# Shaping a minibinder against a DUF4440 domain-containing protein

The starting design was a 75-residue minibinder for which modelling found no reliable way of sitting on its target, a DUF4440 domain-containing protein from Parafilimonas. Every structure and every effect on binding described here was computed, not measured.

Target sequence: MKIVHASLILLLFTACSSPDKNTSAAIATNTDEAAIKQAVDNAYKSLGFSAGTQPAFDSIQYAFIPQAQLINFIADTAQILSIGDFVKAYKNYVETSKVQSFSEEEIYGRTDQYGKIAQRISSYKTYINRTDMPAERGVNSFQLIKTKDGWKVSSIIWDIESKNLPIPRTYLLQ

Starting design: EDEPDAILSRLLQALRRALDDDDDGDGDPFEDDDDDERFRLRAKRALAFFLNFYAKKGGDSKKIKEVKEVLERLN

Each candidate was made from, and compared with, the parent sequence, meaning the best design up to that point. Residues belong to the binder unless marked as the target's.

## Leu41→Gln + Lys56→Glu

Leu41→Gln + Lys56→Glu gave a predicted gain and became the parent sequence. A defined pose emerged, with Gln41 on helix 2 hydrogen-bonding to target Tyr93 and resting against target Ile128. Farther along that helix, Glu56 formed a salt bridge with target Lys88, which lysine could not do, although it also lay near the like-charged target Asp85.

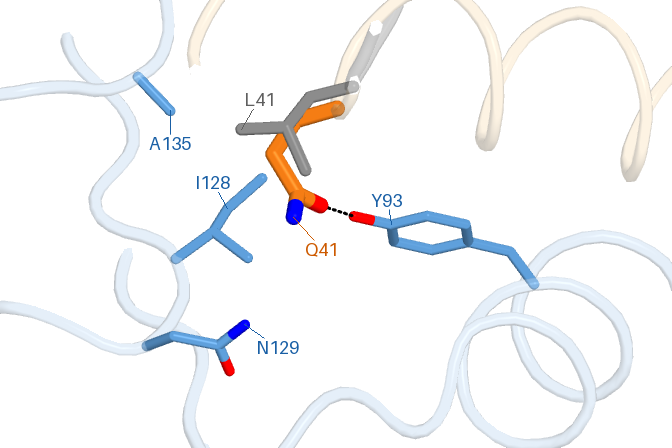
Leu41→Gln beside target Tyr93 and Ile128, with the old side chain gray, the new one orange and target residues blue. Only one of the repeated predictions is pictured each time, with dashes for its possible hydrogen bonds; the text goes by what most predictions agree on, which may be fewer bonds.

## Arg45→Ile

Arg45→Ile outperformed the parent sequence in silico and was kept. Both side chains, midway along helix 2, lay against target Tyr93, but only arginine made a salt bridge with target Glu136. A compact hydrophobic group beside the aromatic ring was apparently worth more than that charge pair.

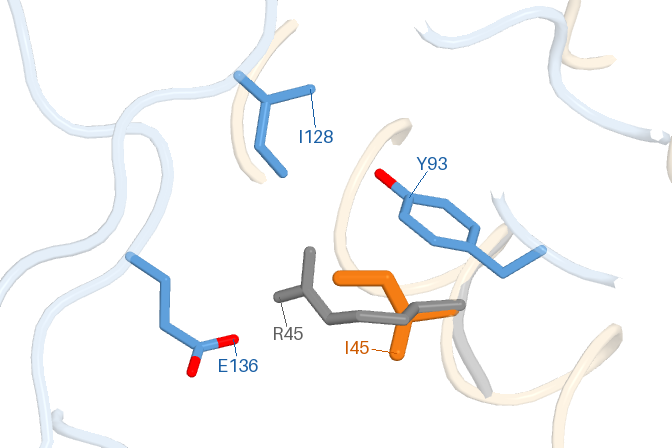
Arg45→Ile with target Tyr93, Ile128 and Glu136.

## Arg42→Gln + Lys44→Gln

Arg42→Gln + Lys44→Gln was predicted to be beneficial and was carried forward. Arg42 had only grazed the target, whereas Gln42 hydrogen-bonded to the backbone of target Ala135. Gln44 kept lysine's contact with target Ser97 but not with target Tyr93. Nearby, Gln41 switched its hydrogen bond to the backbone of target Ile128, and Arg38 reached target Met133. The paired changes cannot be credited separately.

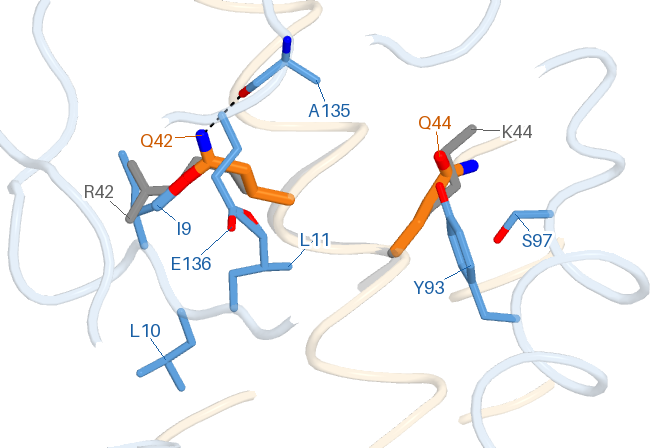
Arg42→Gln + Lys44→Gln near target Tyr93, Ser97 and Ala135, with the old binder laid onto the new pose.

## Asp21→Ser + Asn52→Tyr

Asp21→Ser + Asn52→Tyr produced a predicted loss and was dropped. Position 21, on helix 1, made no lasting contact either way. Asn52 on helix 2 had touched target Ala89; tyrosine spread across target Asp85, Lys88, Ala89 and Asn92, hydrogen-bonding to the aspartate. Arg38 left target Met133, so the bulky ring may have disturbed the fit elsewhere.

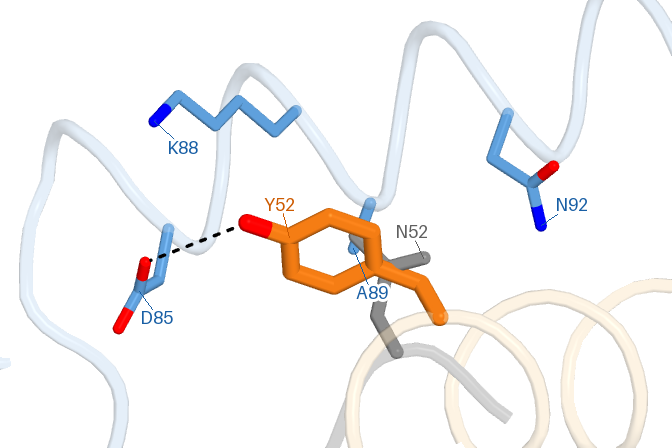
Asn52→Tyr with target Asp85, Lys88, Ala89 and Asn92.

## Asp24→Ala + Asp32→Gln

Asp24→Ala + Asp32→Gln was predicted to be neutral, and the parent sequence stayed. Neither position, in helix 1 and a loop respectively, engaged the target steadily before or after, so these charges seemed dispensable.

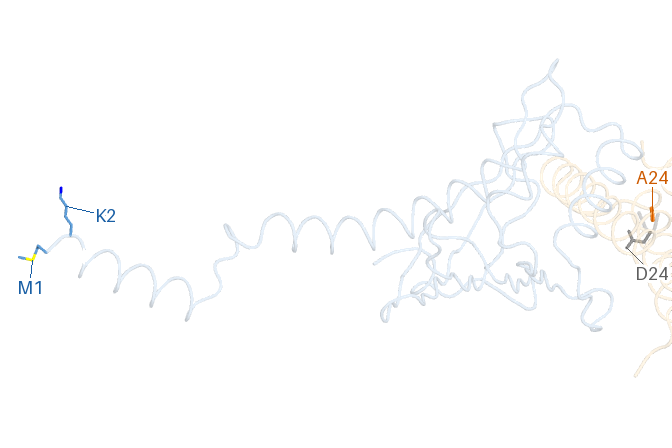
Asp24→Ala with target Met1 and Lys2.

## Leu11→Thr + Glu72→Gln

Leu11→Thr + Glu72→Gln was expected to hurt badly and was discarded. Leu11 on helix 1 had brushed target Ile74; threonine did not, and position 72 on helix 3 remained out of contact. Ile7 also lost target Thr77, and Phe49 lost target Tyr93. Perhaps leucine helped hold the helices in place, since its own contact seems too faint to explain the drop.

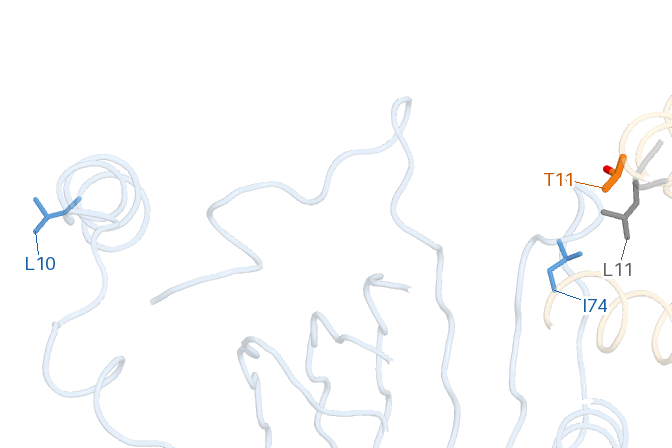
Leu11→Thr with target Leu10 and Ile74.

## Leu51→Tyr + Asn52→Thr

With Leu51→Tyr + Asn52→Thr came a predicted gain and a new parent sequence. Position 51 stayed off the interface. Thr52 retained the contact with target Ala89, added target Lys88 and hydrogen-bonded to target Asn92, while Phe53 moved from target Gln79 onto target Leu81 and Asp85. A small hydroxyl-bearing side chain plausibly suited this partly polar target helix, though it was not tested alone.

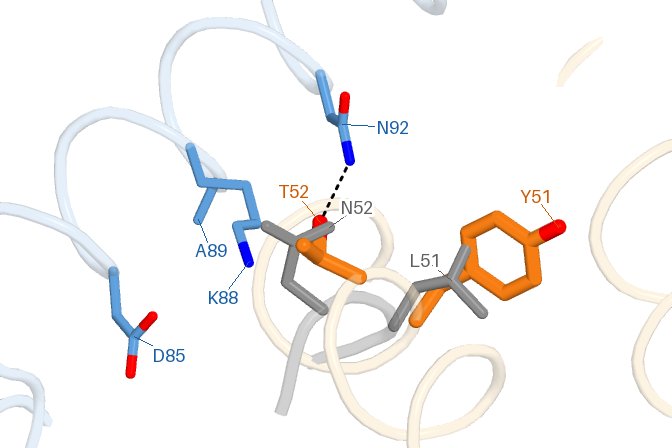
Leu51→Tyr + Asn52→Thr with target Asp85, Lys88, Ala89 and Asn92.

## Gln42→Glu + Ile45→Asp

Gln42→Glu + Ile45→Asp underperformed severely in silico and was rejected. No dependable pose remained. Glutamate lacks the amide donor that Gln42 could offer the backbone of target Ala135, and aspartate is a poor substitute for isoleucine against target Tyr93. Both charges may also have been repelled by target Glu136.

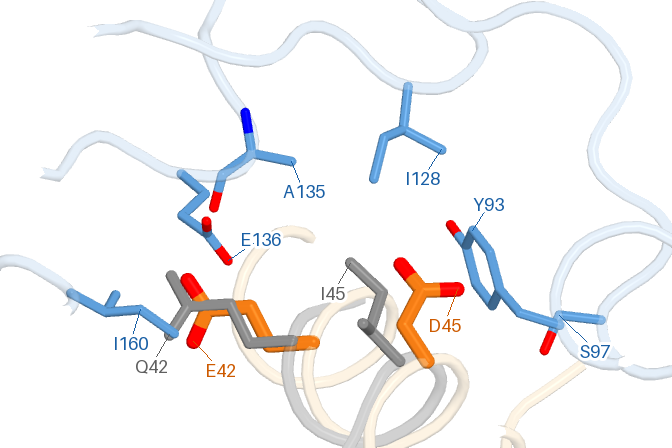
Gln42→Glu + Ile45→Asp laid onto the earlier design's pose, near target Tyr93, Ala135 and Glu136.

## Ala48→Ser + Asn75→Gly

Ala48→Ser + Asn75→Gly was predicted to be deleterious and was set aside. Ser48 on helix 2 kept alanine's contact with target Tyr93 and added a hydrogen bond from its backbone to target Asn92. At the binder's end, glycine gave up Asn75's hydrogen bond to the backbone of target Thr96. Phe49 lost its backbone hydrogen bond to target Gln79, and either change could have been responsible.

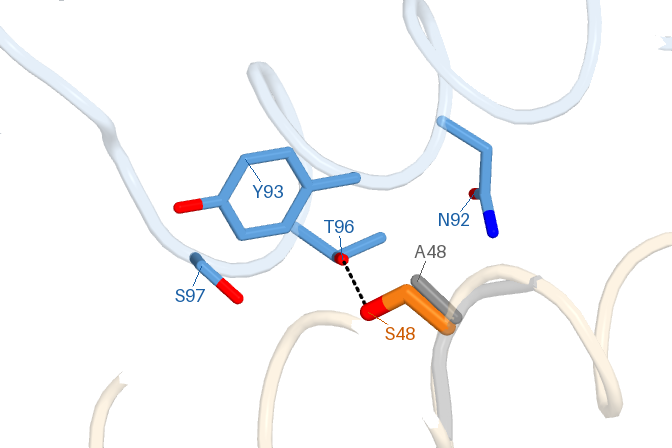
Ala48→Ser with target Asn92, Tyr93, Thr96 and Ser97.

## Ile45→Thr + Glu56→Asp

Ile45→Thr + Glu56→Asp brought a large predicted loss and was not kept. The binder no longer settled into a credible pose. Threonine offers target Tyr93 less hydrophobic surface than isoleucine, and the shorter aspartate may have struggled to reach target Lys88.

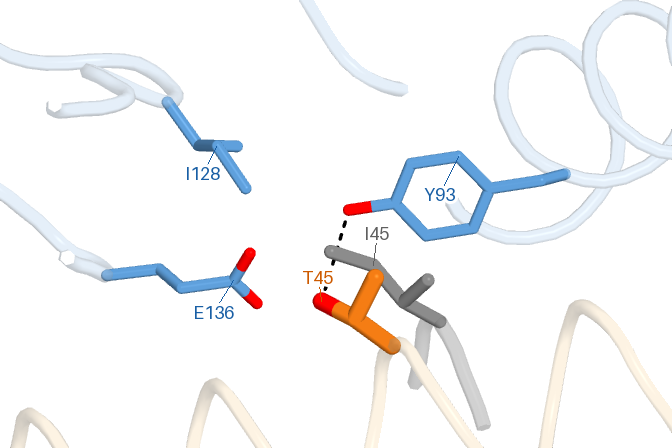
Ile45→Thr with target Tyr93, Ile128 and Glu136.

## Glu56→Ala

Glu56→Ala was expected to hurt, so glutamate stayed. Alanine removed the salt bridge with target Lys88, and Phe49's backbone hydrogen bond to target Gln79 disappeared too. This single change supported a role for the charge pair in anchoring helix 2.

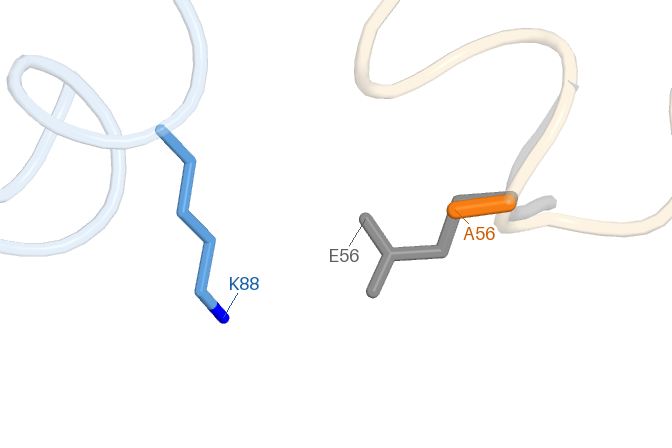
Glu56→Ala with target Lys88.

## Ala48→Asp + Glu56→Ala

Ala48→Asp + Glu56→Ala was predicted to be strongly deleterious and was abandoned. No trustworthy pose survived. Because Glu56→Ala alone had cost less, the extra damage probably came from placing a charge where Ala48 had lain against target Tyr93.

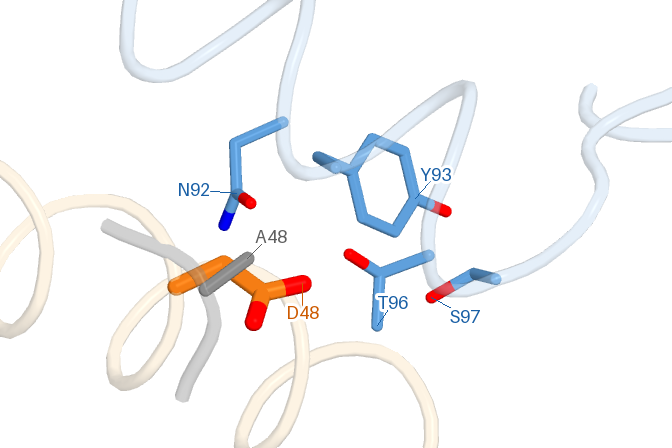
Ala48→Asp with target Asn92, Tyr93, Thr96 and Ser97.

## Asp22→Ile

Asp22→Ile outperformed the parent sequence in silico and replaced it. Neither side chain at this helix 1 position touched the target consistently, so the contacts do not explain the result.

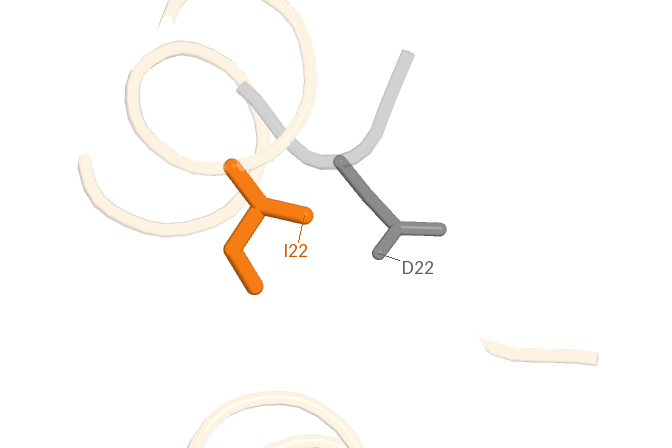
Asp22→Ile, with no target residue close enough to be drawn.

## Ala46→Tyr + Phe53→Leu

For Ala46→Tyr + Phe53→Leu, the predicted loss was large, and both changes were dropped. Ala46 had scarcely reached target Ile74, whereas tyrosine pressed against target Ile74, Glu136 and Ile160 and hydrogen-bonded to the glutamate. Leu53 retained target Leu81 and Asp85 but exchanged target Ala89 for Gln79. Phe49's backbone hydrogen bond broke, suggesting that added bulk or the missing ring had shifted helix 2.

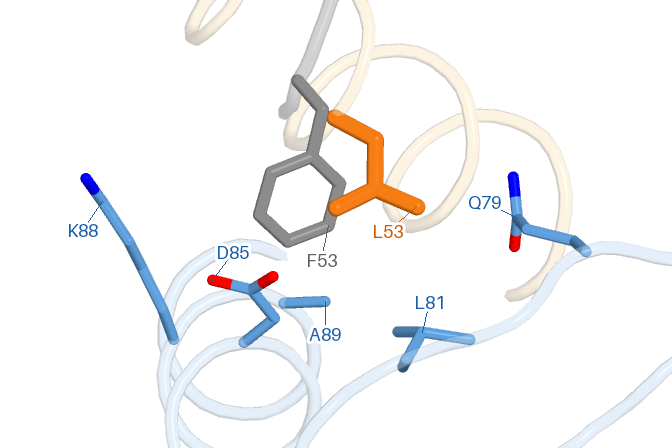
Phe53→Leu with target Gln79, Leu81, Asp85 and Ala89.

## Glu37→Ala + Thr52→Trp + Phe53→Gln

Glu37→Ala + Thr52→Trp + Phe53→Gln underperformed by a wide margin in silico and went no further. Ala37 forfeited a salt bridge with target Arg130. Trp52 covered more of the target helix but lost the hydrogen bond to target Asn92. Gln53 traded packing around target Leu81 for a hydrogen bond to target Gln79. As in the Tyr52 candidate, Arg38 left target Met133, hinting that large rings at 52 unseat that end of helix 2.

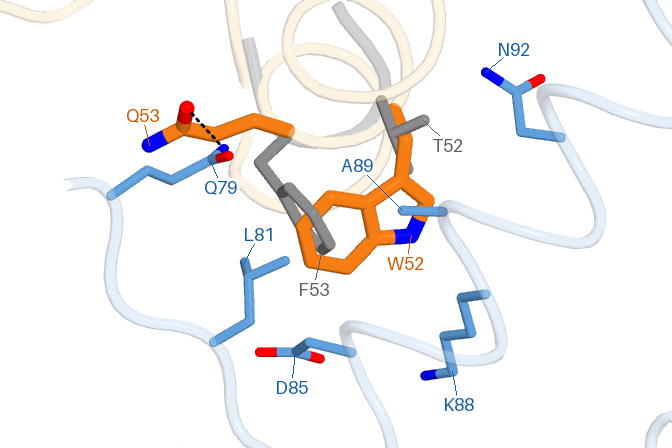
Thr52→Trp + Phe53→Gln with target Gln79, Leu81, Ala89 and Asn92.

## Arg10→His + Gln42→Glu + Phe49→Tyr

Arg10→His + Gln42→Glu + Phe49→Tyr was expected to hurt greatly and was rejected. The pose became uncertain. Arg10 on helix 1 had hydrogen-bonded to target Thr77, which histidine might not reach, and Glu42 again brought a charge toward target Glu136. Phe49 had nestled among target Leu81, Phe86, Ala89 and Tyr90, a largely hydrophobic pocket that may not accommodate a hydroxyl.

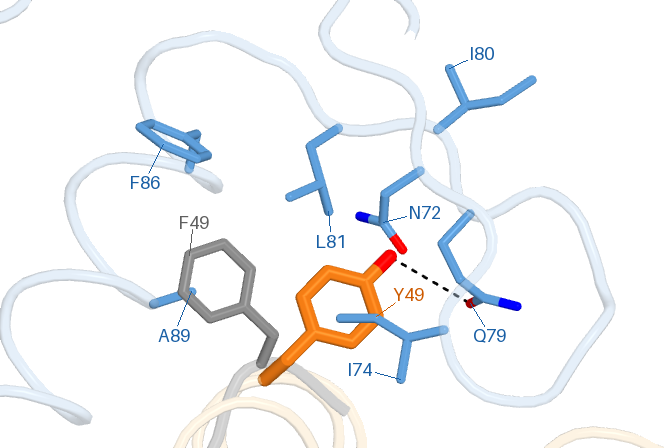
Phe49→Tyr with target Gln79, Leu81, Phe86 and Ala89.

## Leu15→Ile + Glu31→Lys + Ala48→Val

Leu15→Ile + Glu31→Lys + Ala48→Val was predicted to be beneficial and became the parent sequence. Positions 15 and 31, in helix 1 and a loop, made no lasting target contacts. Val48 extended alanine's packing from target Tyr93 to target Asn92 and Thr96, although Gln44 lost target Tyr93 and Asn75 lost its hydrogen bond. Better filling at 48 is a plausible explanation, but was not isolated.

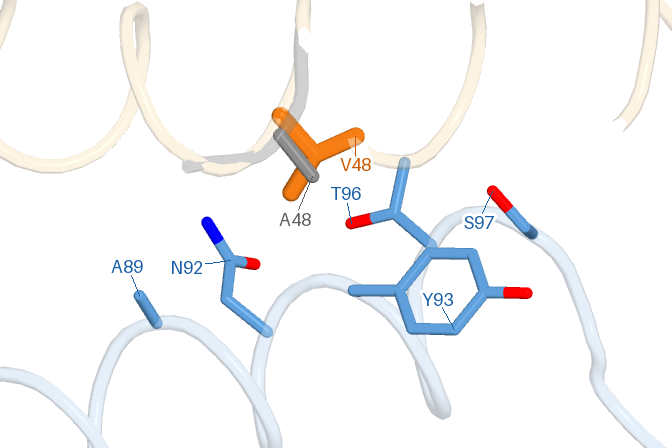
Ala48→Val with target Asn92, Tyr93 and Thr96.

## Gln13→Asp + Gln41→Leu + Val48→Thr

Gln13→Asp + Gln41→Leu + Val48→Thr made no appreciable predicted difference, leaving the parent sequence in place. Position 13 on helix 1 remained out of contact. Leu41 still lay against target Ile128 and Ala135 without glutamine's hydrogen bond, and Thr48 kept target Tyr93 and Thr96 but not Asn92. Preserving shape may have mattered more here than polarity.

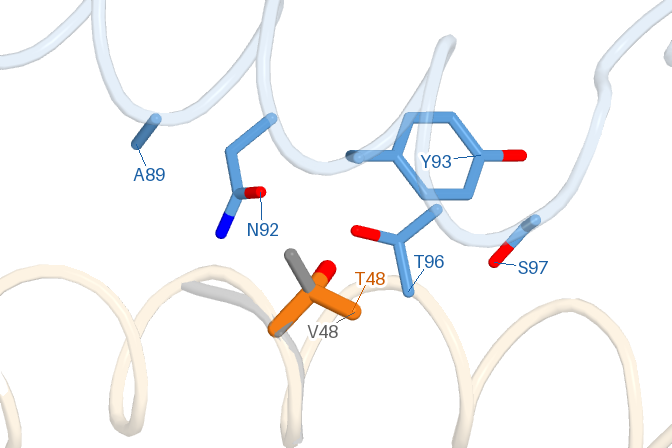
Val48→Thr with target Asn92, Tyr93 and Thr96.

## The resulting design

The best design overall was the candidate that added Leu15→Ile + Glu31→Lys + Ala48→Val. It far outperformed the starting design in silico and had a confidently modelled interface.

Final sequence: EDEPDAILSRLLQAIRRALDDIDDGDGDPFKDDDDDERFRQQAQIALVFFYTFYAEKGGDSKKIKEVKEVLERLN

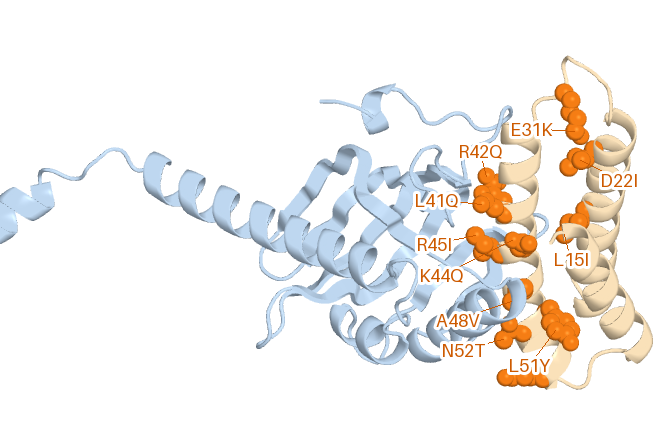
The whole final complex, with the target pale blue, the binder pale orange and side chains that differ from the start as orange spheres.

## What this target wants from a binder

The predictions favor an interface carried by helix 2 with a hydrophobic center: isoleucine at 45 against target Tyr93, a compact residue such as valine at 48, and phenylalanines at 49 and 53 around target Leu81 and Ala89. Helix 1 supported it, with Ile7 and Arg10 at target Thr77 and Leu11 at target Ile74.

Around that center, they favor well-matched polar groups: Glu56 for target Lys88, Glu37 for target Arg130, Gln42 for the backbone of target Ala135 and Thr52 for target Asn92. Position 41 appeared to accept glutamine or leucine.

They disfavor acidic residues at 42, 45 and 48, large rings at 46 and 52, smaller side chains at 11, 45 and 56, and replacing Phe49 or Phe53, although most of these warnings rest on combined changes.